A minibinder for the dTTP/UTP pyrophosphatase of Clostridium perfringens

The target is the dTTP/UTP pyrophosphatase of Clostridium perfringens, an enzyme that hydrolyses nucleoside triphosphates. The site is a mostly helical surface on which a hydrophobic patch lies among serines, glutamates and arginines.

Target sequence: MKVILASKSPRRVEILEKIVKEFEVVQSNFDENTIDFKGDVEKYVKDLSRNKAIEVSKRLNEPSIVIAADTVVFQNGKVLEKPKSEEDAFSMLSSLSGNTHKVYSGICLINTYDDTVVTDCDCTEVKFSELNPRQIRNYINSGEPMDKAGAYGIQGLGGAFVERIEGCYYNVMGLPLNKLYKALENYDITIL

Starting binder sequence: NNYPEMFADLIAEVEEAVEDGDEEAAEVLARYRAVIGGDDEALFAVLYDMWVLAQKLEERRRR

Co-folded model of the target and the binder:
């Protein structure tokens, strides 16, 4: 079966490679601004993931398993996405410092061989240590925050800020590997 | 969370600059005192300005 990852994210590529040997990357062109957060974060990431998968599936020339995901940081009733500026990244990191937040990822699998659609959501609780202004400056200057929800990445330098987690580590990276593996086991395409 | 404690060294550096006559430091410190205990978004905006100012002061001392 042909497998398509509907994301250019290097982190999602790295995660999927752990369990699927061969797949193609096709970035979704879905305009995420057409979906608003209305207080239900699980629905929000599921809707985004589903629409990303649908958009890619419509452009394919052959039957495929299309995998899409969306990841947000959730704190104090707010969704934190990719920072829009250095000031935005500073604000996000300051808000996360010394606090607990949640990372939600939605996944959607579209099997165009049989037209089945599967959506799911994962949640990981994350605790940050307290950060000082120099740590925030050095981290922002690294450039690592700017393409990541909540202005941090657990796999990279931002991992130094994570005191503990409860839930899937790979969910925090951007692709909930355990839930994805369970959703894929019916397609007989994983190494395991 | 106790953001004044988290940023205590930054705030102290700006306070020192005020004592040395720095007008930009005096302005940002006054803004900080006006927003402390209120909305976090307003607080982080002024803390960011302090953070930028502190970097400028530090660079001047290293030259």
């Amino acid at each position: 079966m042909k497998v398509i990852l509907a994301s250019k994210s290097p982190r999602r590529v790295e995660i999927l490679e752990k369990i699927v040997k061969e797949f193609e990357v096709v970035q979704s062109n879905f305009d995420e601004n057409t979906i608003d957060f209305k207080g239900d974060v699980e629905k929000y990431v599921k809707d985004l993931s589903r629409n990303k998968a649908i958009e890619v599936s419509k452009r394919l020339n052959e039957p495929s398993i299309v995998i899409a995901a969306d990841t947000v940081v959730f704190q104090n009733g707010k969704v934190l996405e990719k920072p829009k500026s250095e000031e935005d990244a500073f604000s996000m990191l300051s808000s996360l410092s010394g606090n607990t937040h949640k990372v939600y990822s939605g996944i959607c699998l579209i099997n165009t061989y049989d037209d089945t659609v599967v959506t799911d959501c994962d949640c990981t609780e994350v605790k940050f240590s307290e950060l000082n202004p120099r740590q925030i400056r050095n981290y922002i200057n690294s450039g690592e925050p700017m393409d990541k929800a909540g202005a941090y990445g657990i796999q990279g330098l931002g991992g130094a800020f994570v005191e503990r987690i409860e839930g899937c580590y790979y969910n925090v990276m951007g692709l909930p590997l355990n839930k994805l593996y369970k959703a894929l086991e019916n397609y007989d395409i994983t190494i395991l | 969370n106790n953001y004044p404690e988290m940023f205590a060294d930054l705030i102290a550096e700006v306070e020192e600059a005020v004592e040395d006559g720095d007008e930009e430091a005096a302005e940002v410190l006054a803004r900080y005192r006006a927003v402390i205990g209120g909305d976090d978004e307003a607080l982080f905006a002024v803390l960011y300005d302090m953070w930028v100012l502190a970097q400028k002061l530090e660079e001047r001392r290293r030259r």

The binder has 63 residues, and every residue named here with a higher number belongs to the target. At the start, the binder's N1, in a loop, hydrogen bonds to N99 and the backbone of S97. From helix 1, M6 rests on S97, F7 on F90, S94 and P133, and L10 on P133. Helix 3 contributes F44, L47, Y48, W51 and Q55.

All structures and binding outcomes here are computed, not measured. Each candidate is made from the best design so far, called the parent.

The first candidate is F44→L + W51→D, both in helix 3. F44 lies against S91, S94 and S95, while W51 covers E86, F90, P133, I136 and R137 and hydrogen bonds to P133 and R137. Judged against the parent, its predicted hold on the target is far firmer, and it becomes the parent. L44 keeps only S91, and D51 touches F90 and forms a salt bridge with R137. N1 and Y3 pick up S94, while Q55 loses its hydrogen bond to R137. Pairing the arginine's charge may be worth more than broad aromatic coverage, though the two changes cannot be separated.

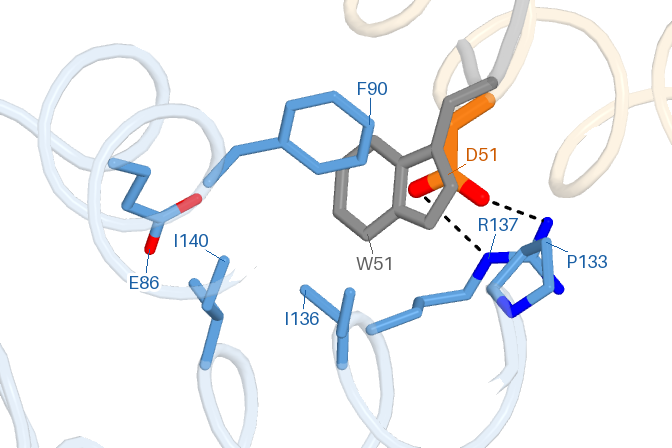
W51→D near E86, F90, P133, I136, R137 and I140, with the old side chain gray, the new one orange and target residues blue. Dashes in these pictures mark polar contacts in a single prediction; the text goes by what most predictions agree on, which may be fewer bonds.

Next comes A42→T + Y48→F, also in helix 3. A42 has no stable contact with the target, and Y48 lies on E86, E87 and F90. The computed effect on binding is an improvement, and both changes are kept. T42 stays out of contact, and F48 has the same neighbors as the tyrosine. The ring seems sufficient without its hydroxyl, but the contacts do not explain the gain.

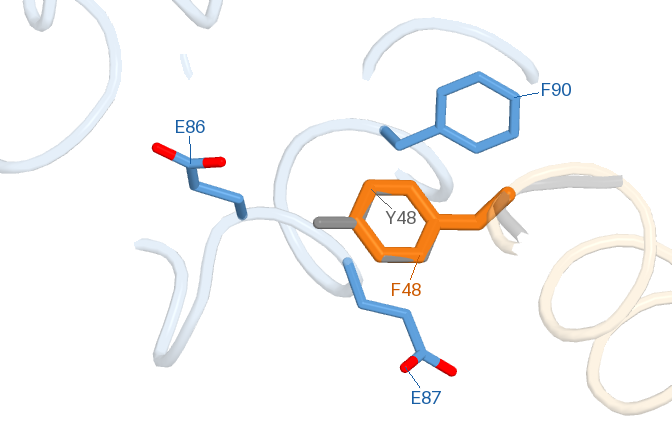
Y48→F beside the target's E86, E87 and F90.

E23→P + Q55→L alters a helix 2 residue away from the interface and a helix 3 glutamine resting on R137. Introduced into the parent, the pair produces a predicted loss in binding and is dropped. Neither new residue engages the target, and the binder's E58 loses a salt bridge with R137. Leucine may suit this polar edge poorly, and proline may disturb its helix.

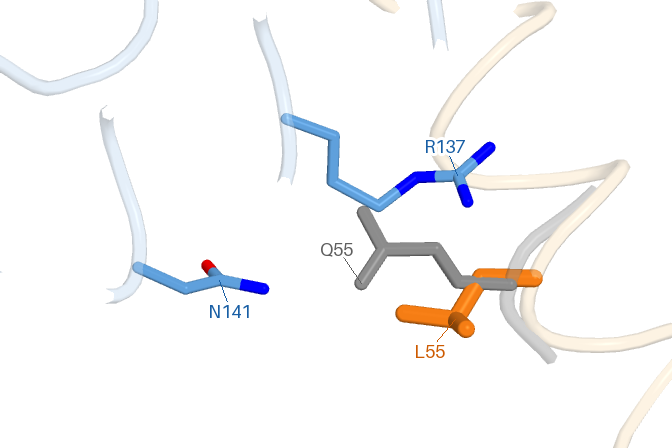
Q55→L with the target's R137 and N141.

N1→Y + D51→Q replaces the asparagine bonded to S94, S97 and N99 and the aspartate paired with R137. The candidate's expected affinity sinks far below that of the parent, which stays. No reliable bound arrangement emerges. Glutamine lacks the charge for a salt bridge, and tyrosine may be too large to reproduce the asparagine's hydrogen bonds.

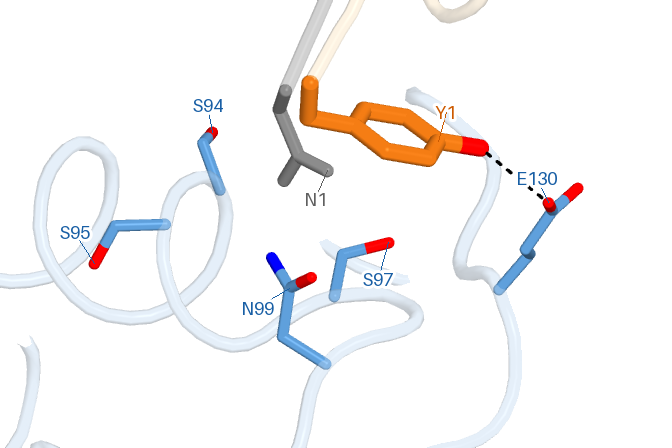
N1→Y with the target's S94, S95, S97, N99 and E130.

In N2→D + A45→K + A54→D + R61→A, the helix 3 alanines A45 and A54 only graze E87 and R137 respectively, while N2 and R61 make no lasting contact. The modelled hold is firmer than the parent's, and all four changes go forward. K45 lies against E87, D54 forms a salt bridge with R137, and D2 and A61 remain free. L10 regains P133, and Q55 hydrogen bonds to N141. Placing opposite charges beside the target's charged residues is a plausible cause, although no change is tested alone.

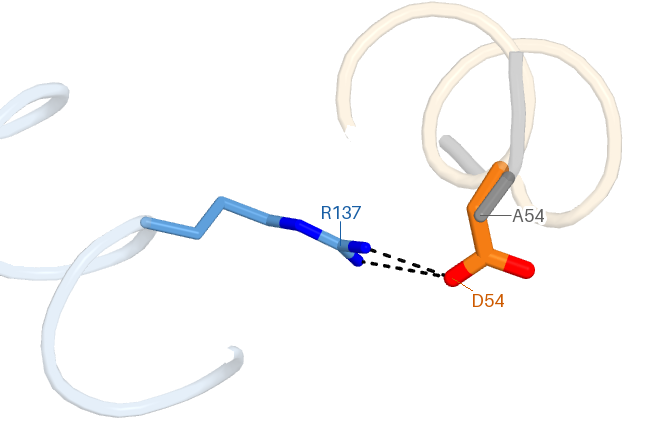
A54→D beside the target's R137.

N1→Q + G37→D + D51→W + D54→G changes the hydrogen-bonding terminus, a loop glycine outside the interface and both aspartates paired with R137. The predicted effect on binding is a reduction, so the parent stands. Q1 keeps the backbone bonds but misses N99, and D37 finds no partner. W51 spreads over the hydrophobic patch and hydrogen bonds to P133 and R137, while G54 scarcely reaches R137. The added packing apparently fails to repay the lost salt bridges and other contacts.

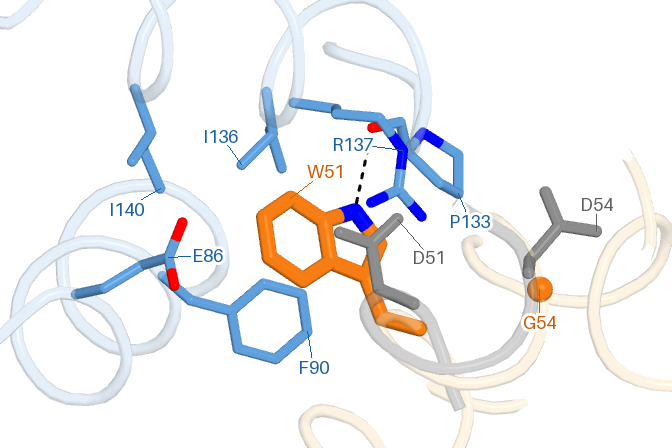
D51→W + D54→G among the target's E86, F90, P133, I136, R137 and I140.

L10→M + D54→E makes conservative changes to the leucine on P133 and an aspartate paired with R137. In the parent, they produce a large computed loss in binding and are discarded. E54 keeps the salt bridge, but M10 leaves P133 and M6 leaves S97. This points to looser helix 1 packing, though the longer acid may carry its own cost.

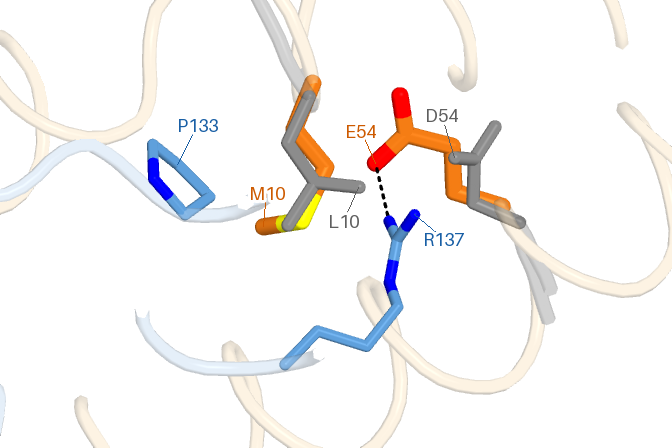
D54→E + L10→M with the target's P133 and R137.

N1→Q + E58→A changes the asparagine bonded to S94, S97 and N99 and a helix 3 glutamate that bridges R134 and R137. Predicted affinity falls below the parent's, and neither change is kept. Q1 again misses N99, A58 reaches nothing, and Q55 loses N141. Lost polar contacts at either end of the site could account for the decline.

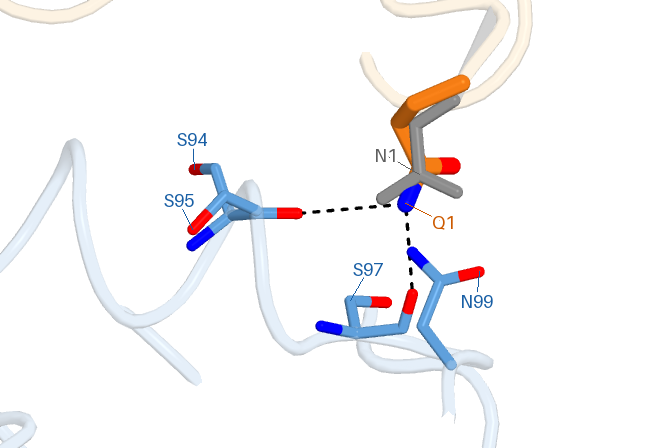
N1→Q with the target's S94, S95, S97 and N99.

In Y3→F + L10→A + D54→A + Q55→N, the old residues are Y3 on S94, L10 on P133, D54 paired with R137, and Q55 touching R137 and N141. The candidate's modelled hold is far looser, and the parent remains. The binder shifts, bringing F3 onto F90 and S91 and its own E41 near the like-charged E87. A10 and A54 lose contact, N55 only brushes R134, and N1 loses its hydrogen bonds. Shortening several side chains probably removes what keeps the binder in register.

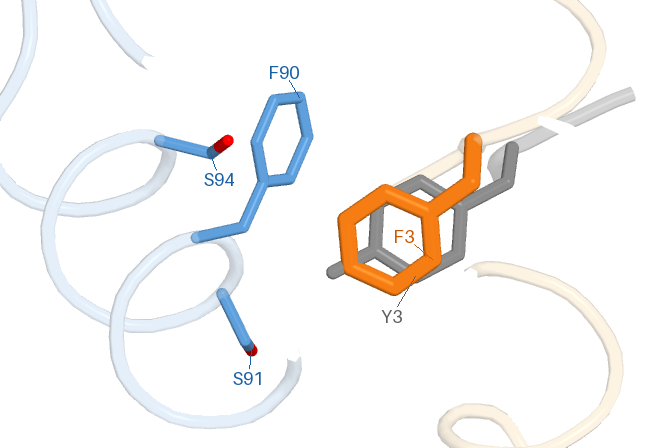
Y3→F near the target's F90, S91 and S94, with the old binder laid onto the new pose.

F48→I + E58→Q replaces the ring on E86, E87 and F90 and the acid between R134 and R137. The expected effect on binding is a large reduction, and the pair is set aside. The binder cannot be placed with confidence. A branched isoleucine may not cover the ring's flat footprint, and a neutral amide cannot form salt bridges.

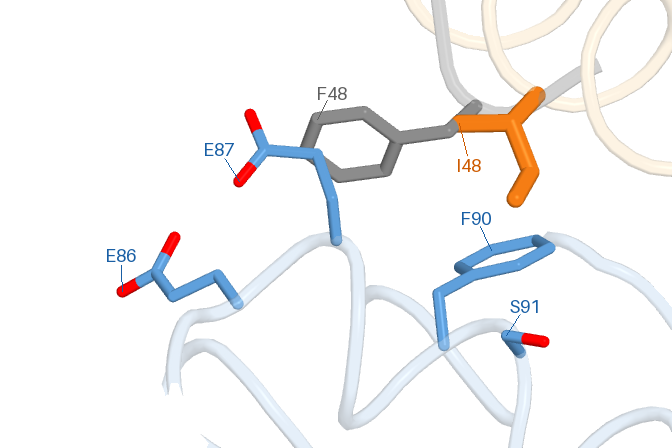
F48→I with the target's E86, E87, F90 and S91.

F7→M + D51→F changes the helix 1 ring on F90, S94 and P133 and the aspartate on F90 and R137. Introduced into the parent, it produces a large predicted loss and is not kept. M7 misses S94. F51 touches F90, I136, R137 and I140 but forms no salt bridge, while Q55 loses N141 and E58 loses R134. Once more, an aromatic residue at 51 seems a poor trade for the acid, though M7 may share the blame.

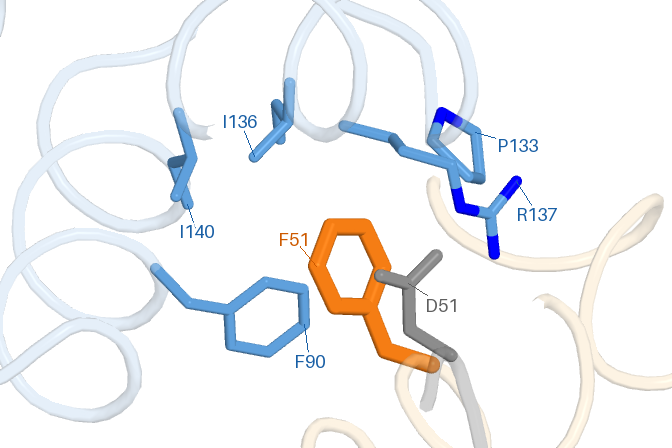
D51→F among the target's F90, P133, I136, R137 and I140.

E16→A + Q55→F alters a helix 1 residue without a target partner and the glutamine on R137 and N141. Computed affinity drops below that of the parent, which is retained. A16 stays free, and F55 still lies on R137 but cannot hydrogen bond to N141, a likely source of the loss.

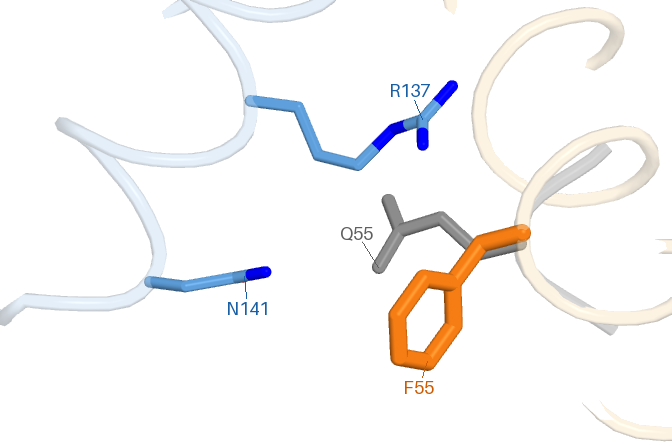
Q55→F with the target's R137 and N141.

Y3→L + L10→K + L47→I + F48→Y changes the packing of Y3 on S94, L10 on P133, L47 on F90, and F48 on E86, E87 and F90. The predicted hold is far looser than the parent's, and nothing is carried forward. No dependable pose is found. A charge facing the nonpolar P133 is one suspect, whereas tyrosine at 48 is compatible with a defined interface in earlier designs.

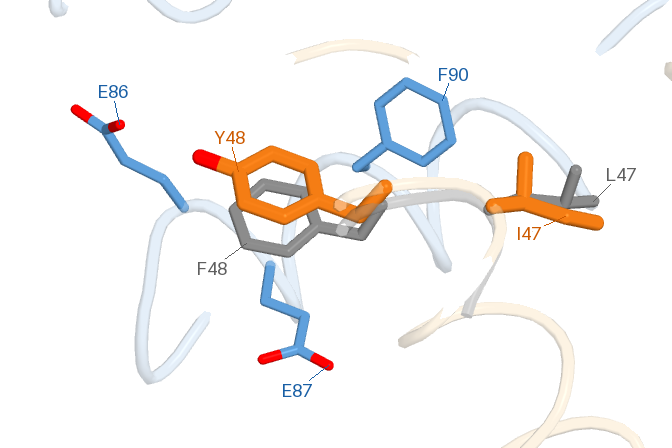
F48→Y + L47→I beside the target's E86, E87 and F90.

Y3→W + L44→K replaces the residues resting on S94 and S91. The modelled effect on binding is a large reduction, leaving the parent in place. The new contacts are too uncertain to read. A bulkier ring or a partly buried charge may fit badly against these small serines.

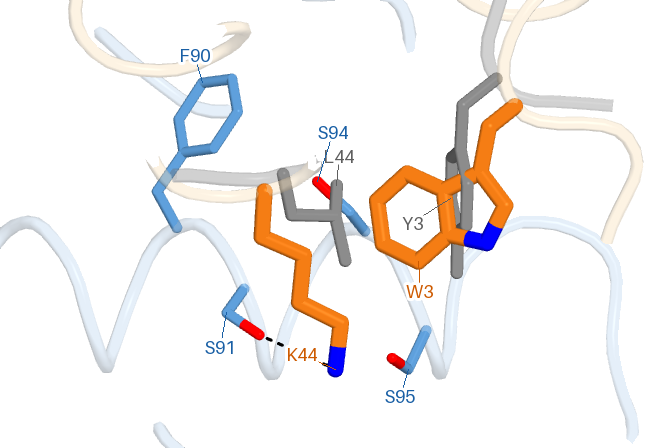
L44→K + Y3→W with the target's F90, S91, S94 and S95.

F7→D + E58→K changes the ring on F90, S94 and P133 and the glutamate paired with R134 and R137. Together they produce a large predicted loss in binding and are dropped. The binder has no settled position. An acid on the hydrophobic patch would be costly to strip of water, and lysine would probably repel the arginines.

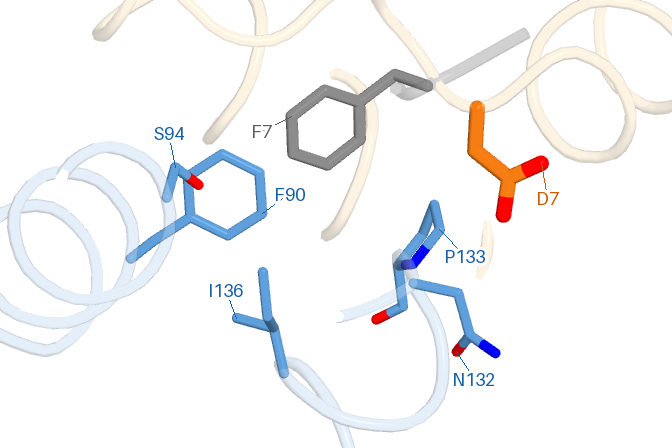
F7→D near the target's F90, S94, N132, P133 and I136, with the variant laid onto the earlier design's pose.

N1→S + Y3→F alters the asparagine bonded to S94, S97 and N99 and the tyrosine on S94. Expected affinity sinks below the parent's, so the parent stays. S1 keeps only N99, and F3 touches S94 and S95, while L10 loses P133 and Q55 loses N141. Serine is perhaps too short to reach the target's backbone as well as N99.

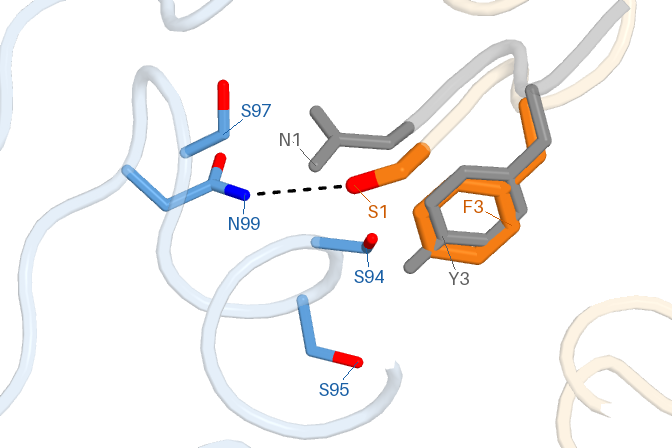
N1→S + Y3→F with the target's S94, S95, S97 and N99.

N1→P + F7→I + F48→N + D51→L replaces the hydrogen-bonding terminus, both rings on F90 and an aspartate paired with R137. Judged against the parent, the computed hold is far looser, and the candidate is discarded. No trustworthy complex results, plausibly because hydrogen bonding, aromatic packing and charge pairing are all disturbed at once.

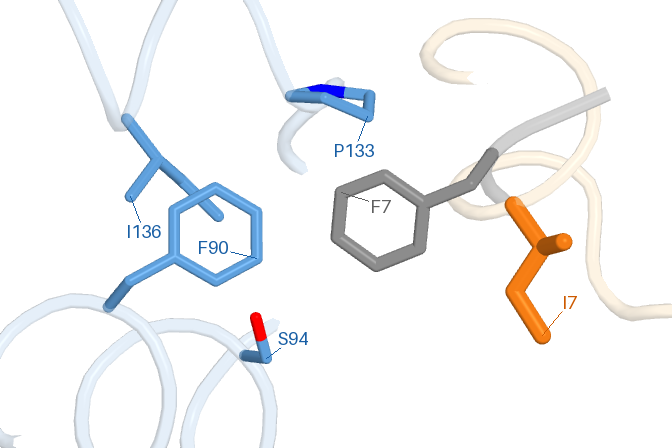
F7→I with the target's F90, S94, P133 and I136.

The best design overall is the fifth candidate, which carries N2→D + A42→T + F44→L + A45→K + Y48→F + W51→D + A54→D + R61→A. It is predicted to bind far better than the start, with a confidently modelled interface.

Final binder sequence: NDYPEMFADLIAEVEEAVEDGDEEAAEVLARYRAVIGGDDETLLKVLFDMDVLDQKLEERARR

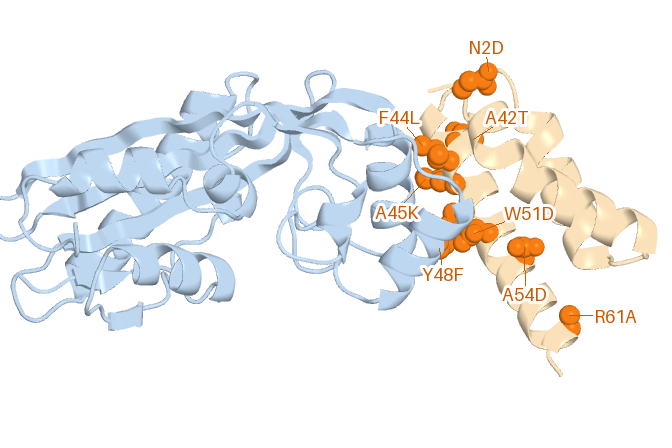
The whole final complex, with the target pale blue, the binder pale orange and side chains that differ from the start as orange spheres.

Because changes always come in groups, preferences at single positions are inferences. The predictions favor a hydrophobic center, with F7, L47 and F48 around the target's F90, and F7 and L10 on P133. Beside it they favor a stripe of acids along helix 3, D51, D54 and E58, facing R137 and, for E58, R134. At the edges they favor asparagine at 1 for N99 and the nearby backbone, glutamine at 55 for N141, lysine at 45 beside E87, and Y3, M6 and L44 against the serines. They disfavor trading the acids for neutral, aromatic or basic residues, replacing the amides at 1 and 55, removing the rings at 7 and 48, and putting charge at 7, 10 or 44.